Client: The target is an MPN domain-containing protein, with this sequence: MVQMKQEFIEEMVAHAKADLPNECCGILAGPDGKVMKVYRMSNVEASPFRFVMDPGELVQIDTEAGENGWELLAIYHSHTRSEAYPSDTDVRIAGGTAGLWPDVRYVLVSLMDMDDPSVRIFDITNDVVTEEPLEVV

The starting binder is an antibody Fv: VH: EVQLVESGAEVKKPGSSVKVSCKASGGSFSTHTTSWVRQAPGQGLEWMGRILPGLGRTRYAQKFQGRVTITADESTSTAYMELSSLRSEDTAVYYCARSLNPLDPGYMAYWGQGTTVTVSS VL: QSALTQPASVSGSLGQSVTISCTGTSSDVGRLNYLSWYQQHPGKAPNLMIYDDKRASGVSNRFSGSKSGNTASLTISGLQAEDEADYYCSSYTGNSVQVFGGGTKLTVL

The two are predicted to dock like this:
């Protein structure tokens, strides 16, 4: 279960807005399911419809998190015009990511309503999407 | 221009260990997986395990869990596979292979020349 | 007994087409995630031919891959003598490891 302060939700939303018209992506890291840092990442696809994380940035982030005793808790990305729910493409990407980070969660930020962004969190295991409560602390 | 050069052939006694090296040049070492695949004489390919060097993350086939250790040295761009408690059925050619894309789990696009390990009494 | 089942051998005449199948025999392998095909000539390392449904760089357009349900297919059209080799499929399992099929020997008649 991933827990975070409201400020981290706000940072992900700010990142999503800053990257418009493209999807943004990044990493949530911290110890024991508690988010301590939001890592904004480059979307190397530079696309409003999908995202691809920069491999070098991801290695750097994992290294920094490990030095702090943190785990990678979640991968987040934004949907610029659709609801905060994993697409078929997102599920396929999660299948590959699970090979490298088997316990990571997936956070979706929707900017479909710019005045009321939606943030939802999911487990995606064996192509099965399960929504989890987002615990704000 | 990715090249993988493996260490030379080995002859080992049962019960001993072998450590095969795989030195990479060209392309990115840290962000691509290096896999180890073996092939016994007249047999098919058998995946042993892999490492993602920049993250130090490994996975092993269940058959080899507890006997195989895969490591990487980023300063030399070299991956290693060590297999312990050798038996005659471990006689095989051992290949290293690097993934095609960064962070993919193992489309094995670039292969070493193979290292023959012979286990005999 | 690999979790990926391939025929032991297939054959075809010069200029014809052949198809090599690869079937996942368990629920996690049957999804055929990160499916790939390798060609191996005697005494040589394998070569990546197809990854997912795409040809690897430098691979002839005579080679194509497809997948339906739990079965993948490698099709080689316009058979040439140099296509005579062993062919392996590989797929990713749900517990983060890879497996190879048992291999198929292609004979060009």
């Amino acid at each position: 279960m991933v827990q975070m302060k409201q400020e981290f939700i706000e940072e992900m939303v700010a990142h999503a807005k800053a990257d418009l018209p493209n999807e943004c992506c990044g990493i949530l890291a911290g110890p024991d399911g508690k988010v301590m840092k939001v890592y904004r990442m480059s979307n190397v696809e530079a696309s409003p419809f999908r995202f691809v994380m920069d491999p070098g940035e991801l290695v750097q982030i994992d290294t920094e998190a490990g030095e702090n005793g943190w785990e990678l808790l979640a991968i987040y990305h934004s949907h610029t015009r659709s609801e905060a729910y994993p697409s078929d493409t997102d599920v396929r990407i999660a299948g590959g990511t699970a090979g490298l980070w088997p316990d990571v969660r997936y956070v979706l930020v929707s900017l479909m309503d710019m005045d009321d962004p939606s943030v939802r969190i999911f487990d995606i295991t064996n192509d099965v999407v399960t929504e989890e409560p987002l615990e704000v602390v | 221009e990715v090249q993988l050069v493996e260490s030379g052939a080995e002859v080992k006694k049962p019960g001993s260990s072998v450590k095969v090296s795989c030195k990479a040049s060209g392309g990115s070492f840290s962000t691509h997986t290096t896999s180890w695949v073996r092939q016994a004489p007249g047999q098919g390919l058998e995946w042993m395990g892999r490492i993602l060097p920049g993250l130090g993350r490994t996975r092993y086939a269940q058959k080899f869990q507890g006997r195989v250790t895969i490591t990487a040295d980023e300063s030399t761009s070299t991956a290693y596979m060590e297999l312990s408690s050798l038996r005659s059925e471990d006689t095989a050619v051992y290949y290293c292979a690097r993934s095609l894309n960064p962070l993919d789990p193992g489309y094995m696009a670039y292969w070493g020349q193979g290292t023959t390990v012979t286990v005999s009494s | 007994q690999s979790a990926l089942t391939q025929p032991a051998s297939v054959s075809g005449s010069l200029g014809q087409s052949v198809t090599i199948s690869c079937t996942g025999t368990s629920s996690d392998v049957g999804r055929l995630n990160y499916l790939s095909w390798y060609q191996q000539h005697p005494g040589k390392a394998p070569n990546l031919m197809i990854y997912d449904d795409k040809r690897a760089s430098g691979v002839s357009n005579r080679f194509s891959g497809s997948k339906s349900g739990n079965t993948a297919s490698l099709t080689i059209s316009g058979l040439q003598a140099e296509d005579e080799a062993d062919y392996y499929c590989s797929s990713y399992t749900g517990n983060s490891v890879q497996v190879f099929g048992g291999g198929t020997k292609l004979t060009v008649l």

What is the site like?

Consultant: It is mostly helical, taking in target residues from M53 to D62 and D88 to W101, plus loop residues N126 and D127. All structures and effects here are model predictions, untested by experiment. HC and LC mark the binder's heavy and light chains, each numbered sequentially. The start, our initial working design, has no reliable pose, so its contacts are unknown.

Client: What does HC L55->Y do in CDR-H2?

Consultant: The leucine has no assignable partner. The substitution is predicted to be deleterious. The pose stays uncertain, so it is only a guess that a broad phenol ring fits less well than an aliphatic side chain.

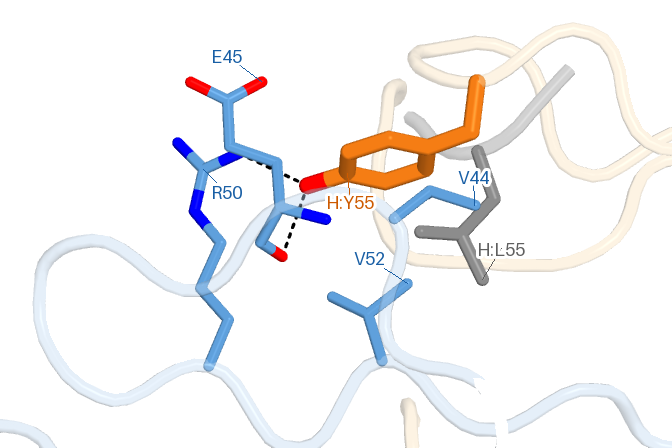
HC L55->Y, with the old binder laid onto the new pose, shows the old side chain in gray, the new in orange and target V44, E45, R50 and V52 in blue. The close-ups each come from a single predicted structure, whose polar contacts are dashed; some don't hold up in repeat predictions, and the text doesn't count them.

Client: And HC T31->R, in CDR-H1?

Consultant: What the threonine touches is unknown. Arginine is predicted to be harmful. It puts a long, charged side chain in place of a compact one, and either length or charge could be responsible.

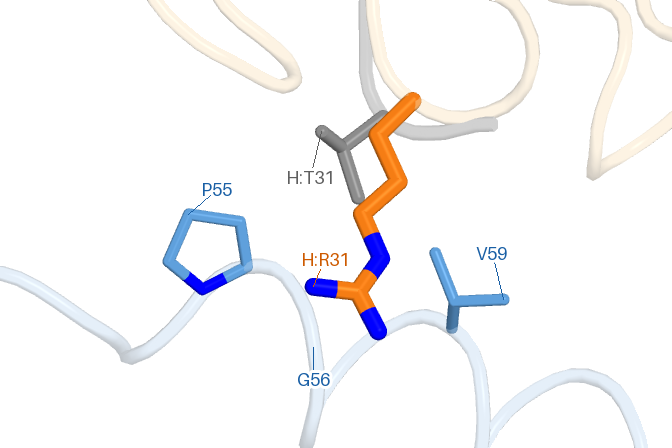
HC T31->R is shown with target P55, G56 and V59.

Client: How does HC R57->M fare in CDR-H2?

Consultant: This arginine's contacts are unresolved, and replacing it with methionine is predicted to be deleterious. Methionine is also long and flexible, so the loss of charge or hydrogen bond donors may matter.

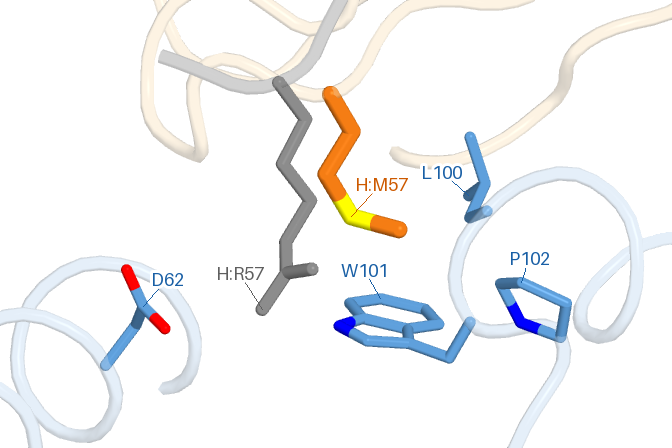
HC R57->M appears with target D62, L100, W101 and P102.

Client: What about HC R57->K?

Consultant: Against the same arginine, lysine is predicted to be neutral, and the working design keeps HC R57. No dependable pose emerges, but the contrast with methionine suggests that positive charge is useful here.

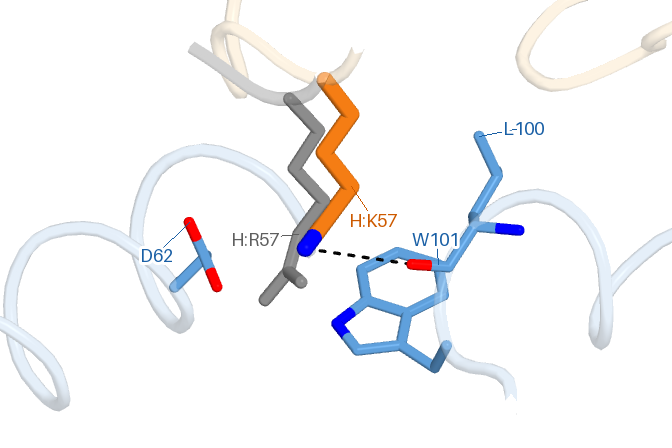
HC R57->K is drawn with target D62, L100 and W101.

Client: What happens with HC P102->L, in CDR-H3?

Consultant: The proline cannot be placed against the target. The predicted effect is harmful. Proline restricts the backbone, so leucine might loosen the loop, though there are no contacts to confirm that.

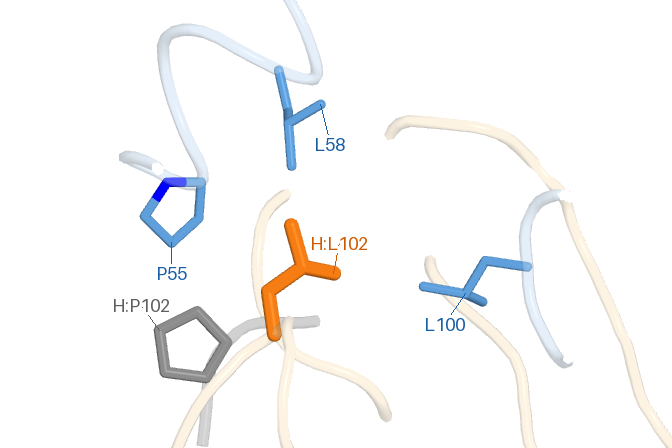
HC P102->L is shown with target P55, L58 and L100.

Client: Back in CDR-H1, what about HC T31->N?

Consultant: The threonine's partners remain unknown. Asparagine is predicted to be deleterious. Since it is uncharged, charge alone cannot explain the results here; threonine's small, branched shape may count.

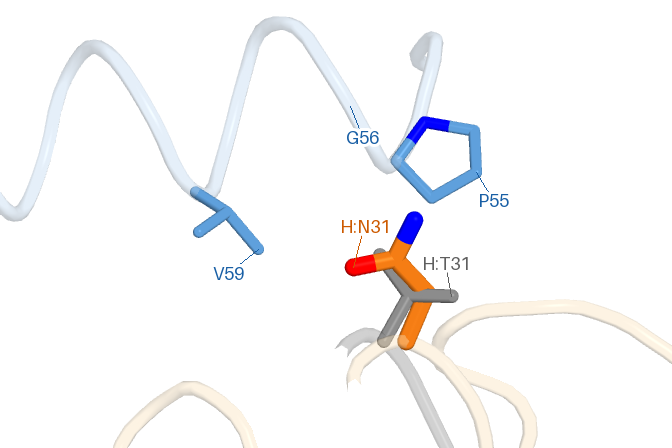
HC T31->N appears with target P55, G56 and V59.

Client: And LC S96->T, in CDR-L3?

Consultant: No contact can be assigned to the serine. This mutant is predicted to be harmless, with no gain, and is not carried forward. Both residues are small and bear a hydroxyl, which may make them interchangeable.

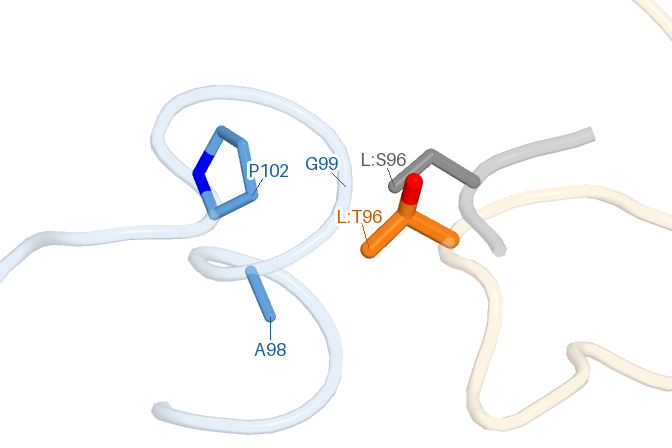
LC S96->T is drawn with target A98, G99 and P102.

Client: How about HC R57->L?

Consultant: The CDR-H2 arginine still lacks defined partners. Leucine is predicted to be harmful. With both hydrophobic replacements doing worse and lysine holding level, a preference for positive charge is the simplest inference.

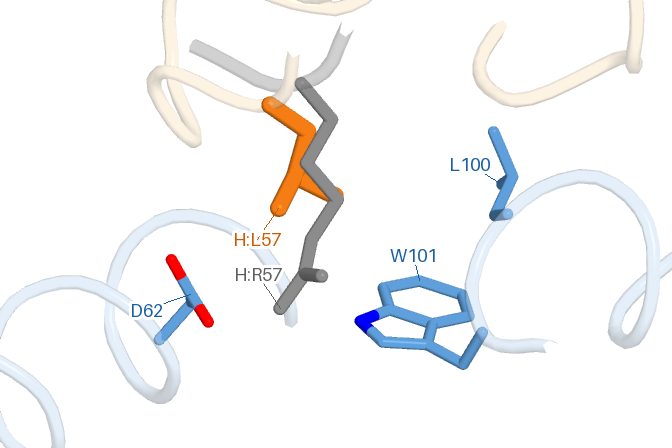
HC R57->L is shown with target D62, L100 and W101.

Client: What does HC G54->N do in that loop?

Consultant: The glycine's position on the target is uncertain. Adding this side chain is predicted to be deleterious. Glycine allows tight turns and takes little room, and the loop may need either property.

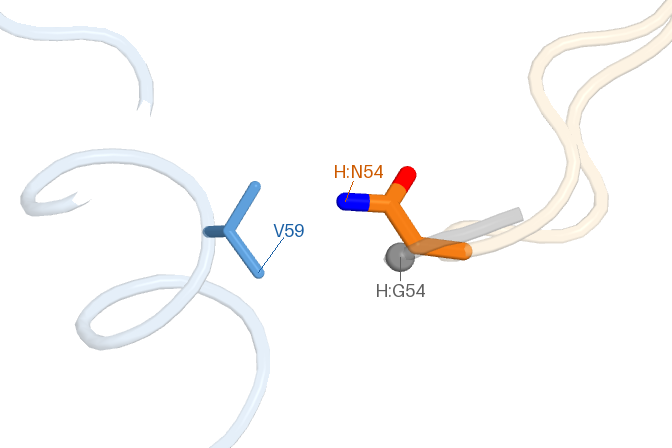
HC G54->N appears with target V59.

Client: And HC T31->K?

Consultant: Again, the CDR-H1 threonine has no known contacts. Lysine is predicted to be harmful, like arginine and asparagine. All are larger than threonine, which hints at limited space.

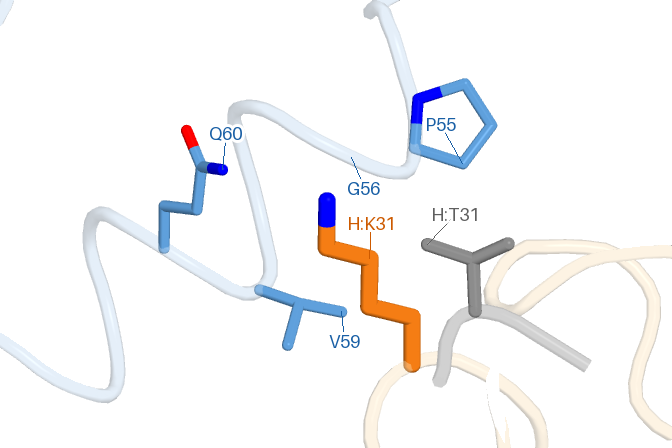
HC T31->K is drawn with target P55, G56, V59 and Q60.

Client: What about HC G54->Y?

Consultant: Nothing firm is known of this CDR-H2 glycine's neighbors on the target. The predicted effect is deleterious. A small amide and a large ring both fare worse, so losing glycine itself may be the cost.

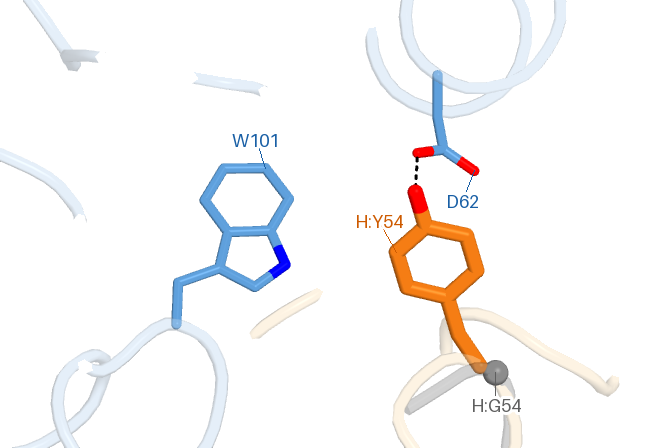
HC G54->Y is shown with target D62 and W101, the old binder laid onto the new pose.

Client: How does HC L103->Y fare in CDR-H3?

Consultant: The leucine's contacts are undetermined. Tyrosine is predicted to be harmful, leaving the start as the working design. Its rigid ring or polar tip might fit poorly, but the pose is too uncertain to say.

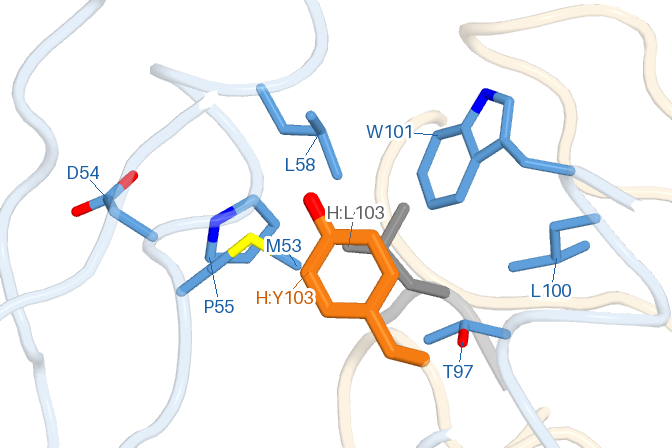
HC L103->Y appears with target residues including M53, P55, L58 and L100.

Client: What happens with LC Y92->L, in CDR-L3?

Consultant: The tyrosine has no assignable partner. This substitution is predicted to be beneficial, and the mutant becomes the working design. There is now a credible pose, in which LC L92 only grazes target G95 and G96. So little contact hardly explains the gain. Perhaps removing the bulky ring lets the binder approach these glycines, where the target's surface is mostly backbone.

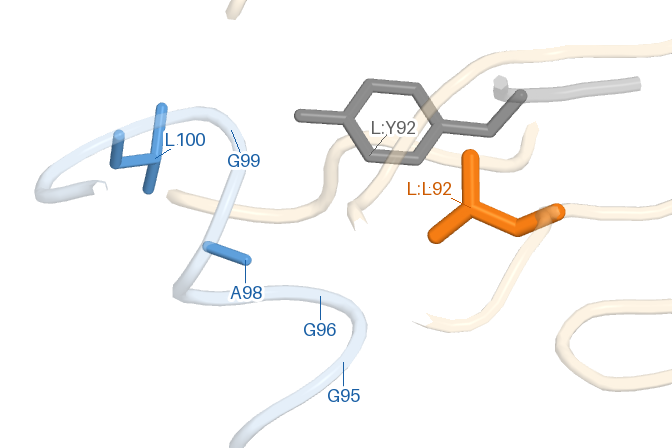
LC Y92->L is drawn with target G95, G96, A98, G99 and L100.

Client: And HC P105->F, in CDR-H3?

Consultant: The proline rests against target G96. Phenylalanine is predicted to be helpful and joins LC L92 in the working design. It keeps that contact and also reaches target L100. Elsewhere, LC N33 comes to lie against target R92, while LC Y34 loses touch with target G96. The likely benefit is an aromatic ring covering a hydrophobic leucine, although the shifts in CDR-L1 could contribute.

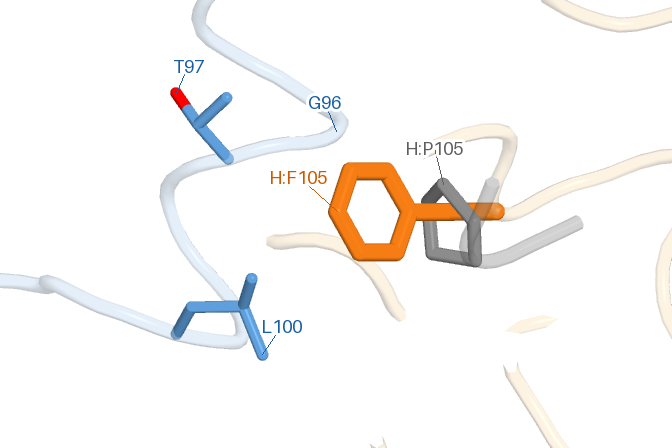
HC P105->F is shown with target G96, T97 and L100.

Client: What about HC R59->S, in CDR-H2?

Consultant: The arginine lies against target G99. Shortening it to serine is predicted to be neutral, so HC R59 stays. Serine meets the same glycine, which suggests that this contact needs neither length nor charge.

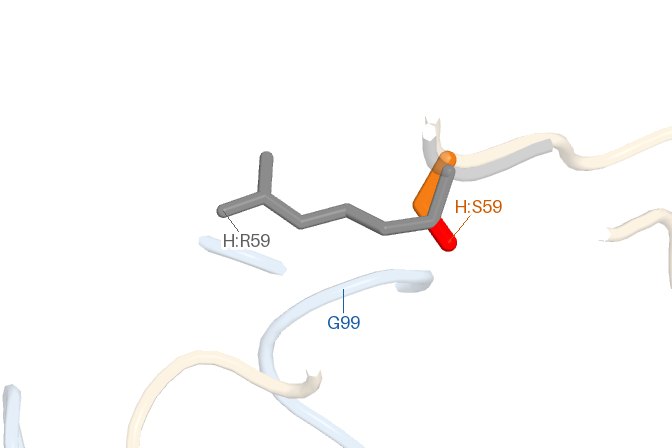
HC R59->S appears with target G99.

Client: What does HC L52->F do in the same loop?

Consultant: The leucine sits against target L100. Phenylalanine is predicted to be strongly beneficial and enters the working design. The ring keeps the same partner, but its neighbors adjust: HC L55 now also meets target L100, and HC L103 trades target P55 for target M53. The larger side chain probably completes a hydrophobic enclosure around target L100 with HC L55 and HC F105, shielding it better from water.

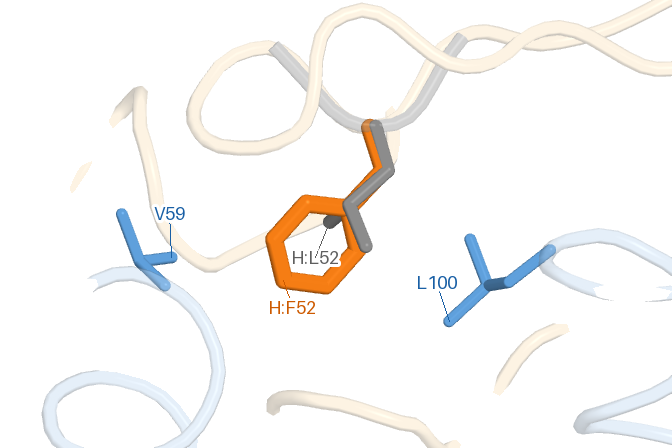
HC L52->F is drawn with target V59 and L100.

Client: And HC T58->N, also in CDR-H2?

Consultant: The threonine just brushes target G99. The change is predicted to be harmless but no improvement, so HC T58 remains. Asparagine makes equally slight contact, so this position is probably too peripheral for the swap to matter.

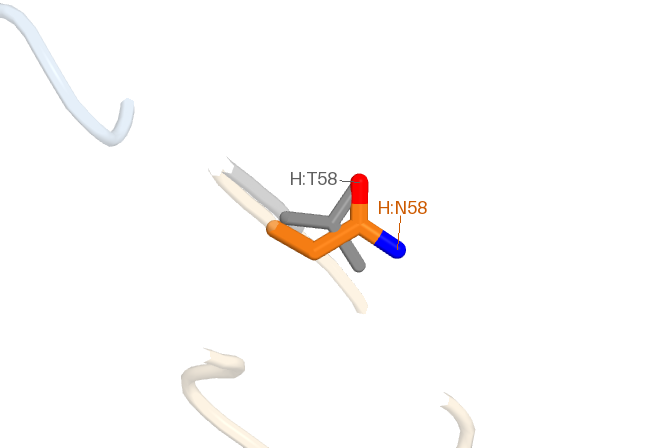
HC T58->N is shown with no target residue near enough to draw.

Client: Which design comes out best overall?

Consultant: The one carrying LC Y92->L / HC P105->F / HC L52->F. It is predicted to be far better than the start, with a confidently modelled interface.

Its sequence is: VH: EVQLVESGAEVKKPGSSVKVSCKASGGSFSTHTTSWVRQAPGQGLEWMGRIFPGLGRTRYAQKFQGRVTITADESTSTAYMELSSLRSEDTAVYYCARSLNPLDFGYMAYWGQGTTVTVSS VL: QSALTQPASVSGSLGQSVTISCTGTSSDVGRLNYLSWYQQHPGKAPNLMIYDDKRASGVSNRFSGSKSGNTASLTISGLQAEDEADYYCSSLTGNSVQVFGGGTKLTVL

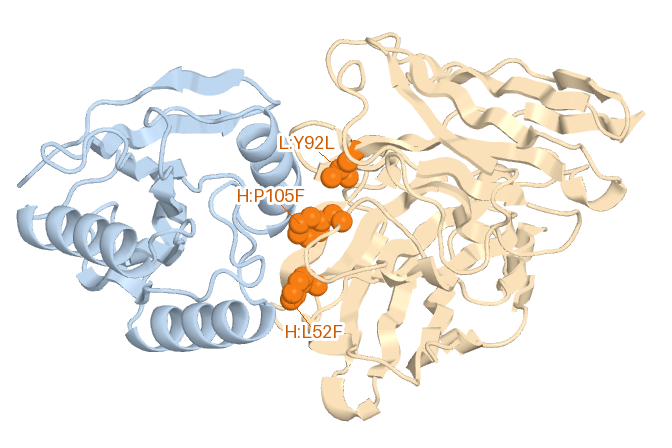
The whole final complex shows the target in pale blue, the binder in pale orange and the side chains that differ from the start as orange spheres.

Client: So what does this target want from a binder?

Consultant: The predictions favor a hydrophobic cluster around target L100, with phenylalanines at HC 52 and HC 105. HC L55 joins that cluster and also touches target V59, D62 and W101. HC R57 lies along target L100 and W101 and hydrogen bonds to the backbone of the former; lysine can also donate such a bond, which may be why it is tolerated. Nearby, compact HC T31 and HC P102 meet target P55, and aliphatic HC L103 contacts target M53 and L58.

The light chain supplies a more polar edge. LC R31 forms a salt bridge with target D127, LC N95 hydrogen bonds to target N126, and LC N33 and LC Y34 rest against target R92, though no mutant tests those positions. LC S96 hydrogen bonds to the backbone of target G95 and G96, and beside those glycines leucine is favored over tyrosine at LC 92. HC T58->N, HC R59->S and LC S96->T make little predicted difference.

The predictions argue against larger residues at HC 31, replacing HC G54, tyrosine at HC 55 or HC 103, leucine at HC 102, and hydrophobic residues at HC 57. Those comparisons come from the uncertainly posed start, so their structural reasons are tentative. Overall, the predictions favor enclosing target L100 in nonpolar side chains while keeping hydrogen bond partners for the exposed target backbone around it.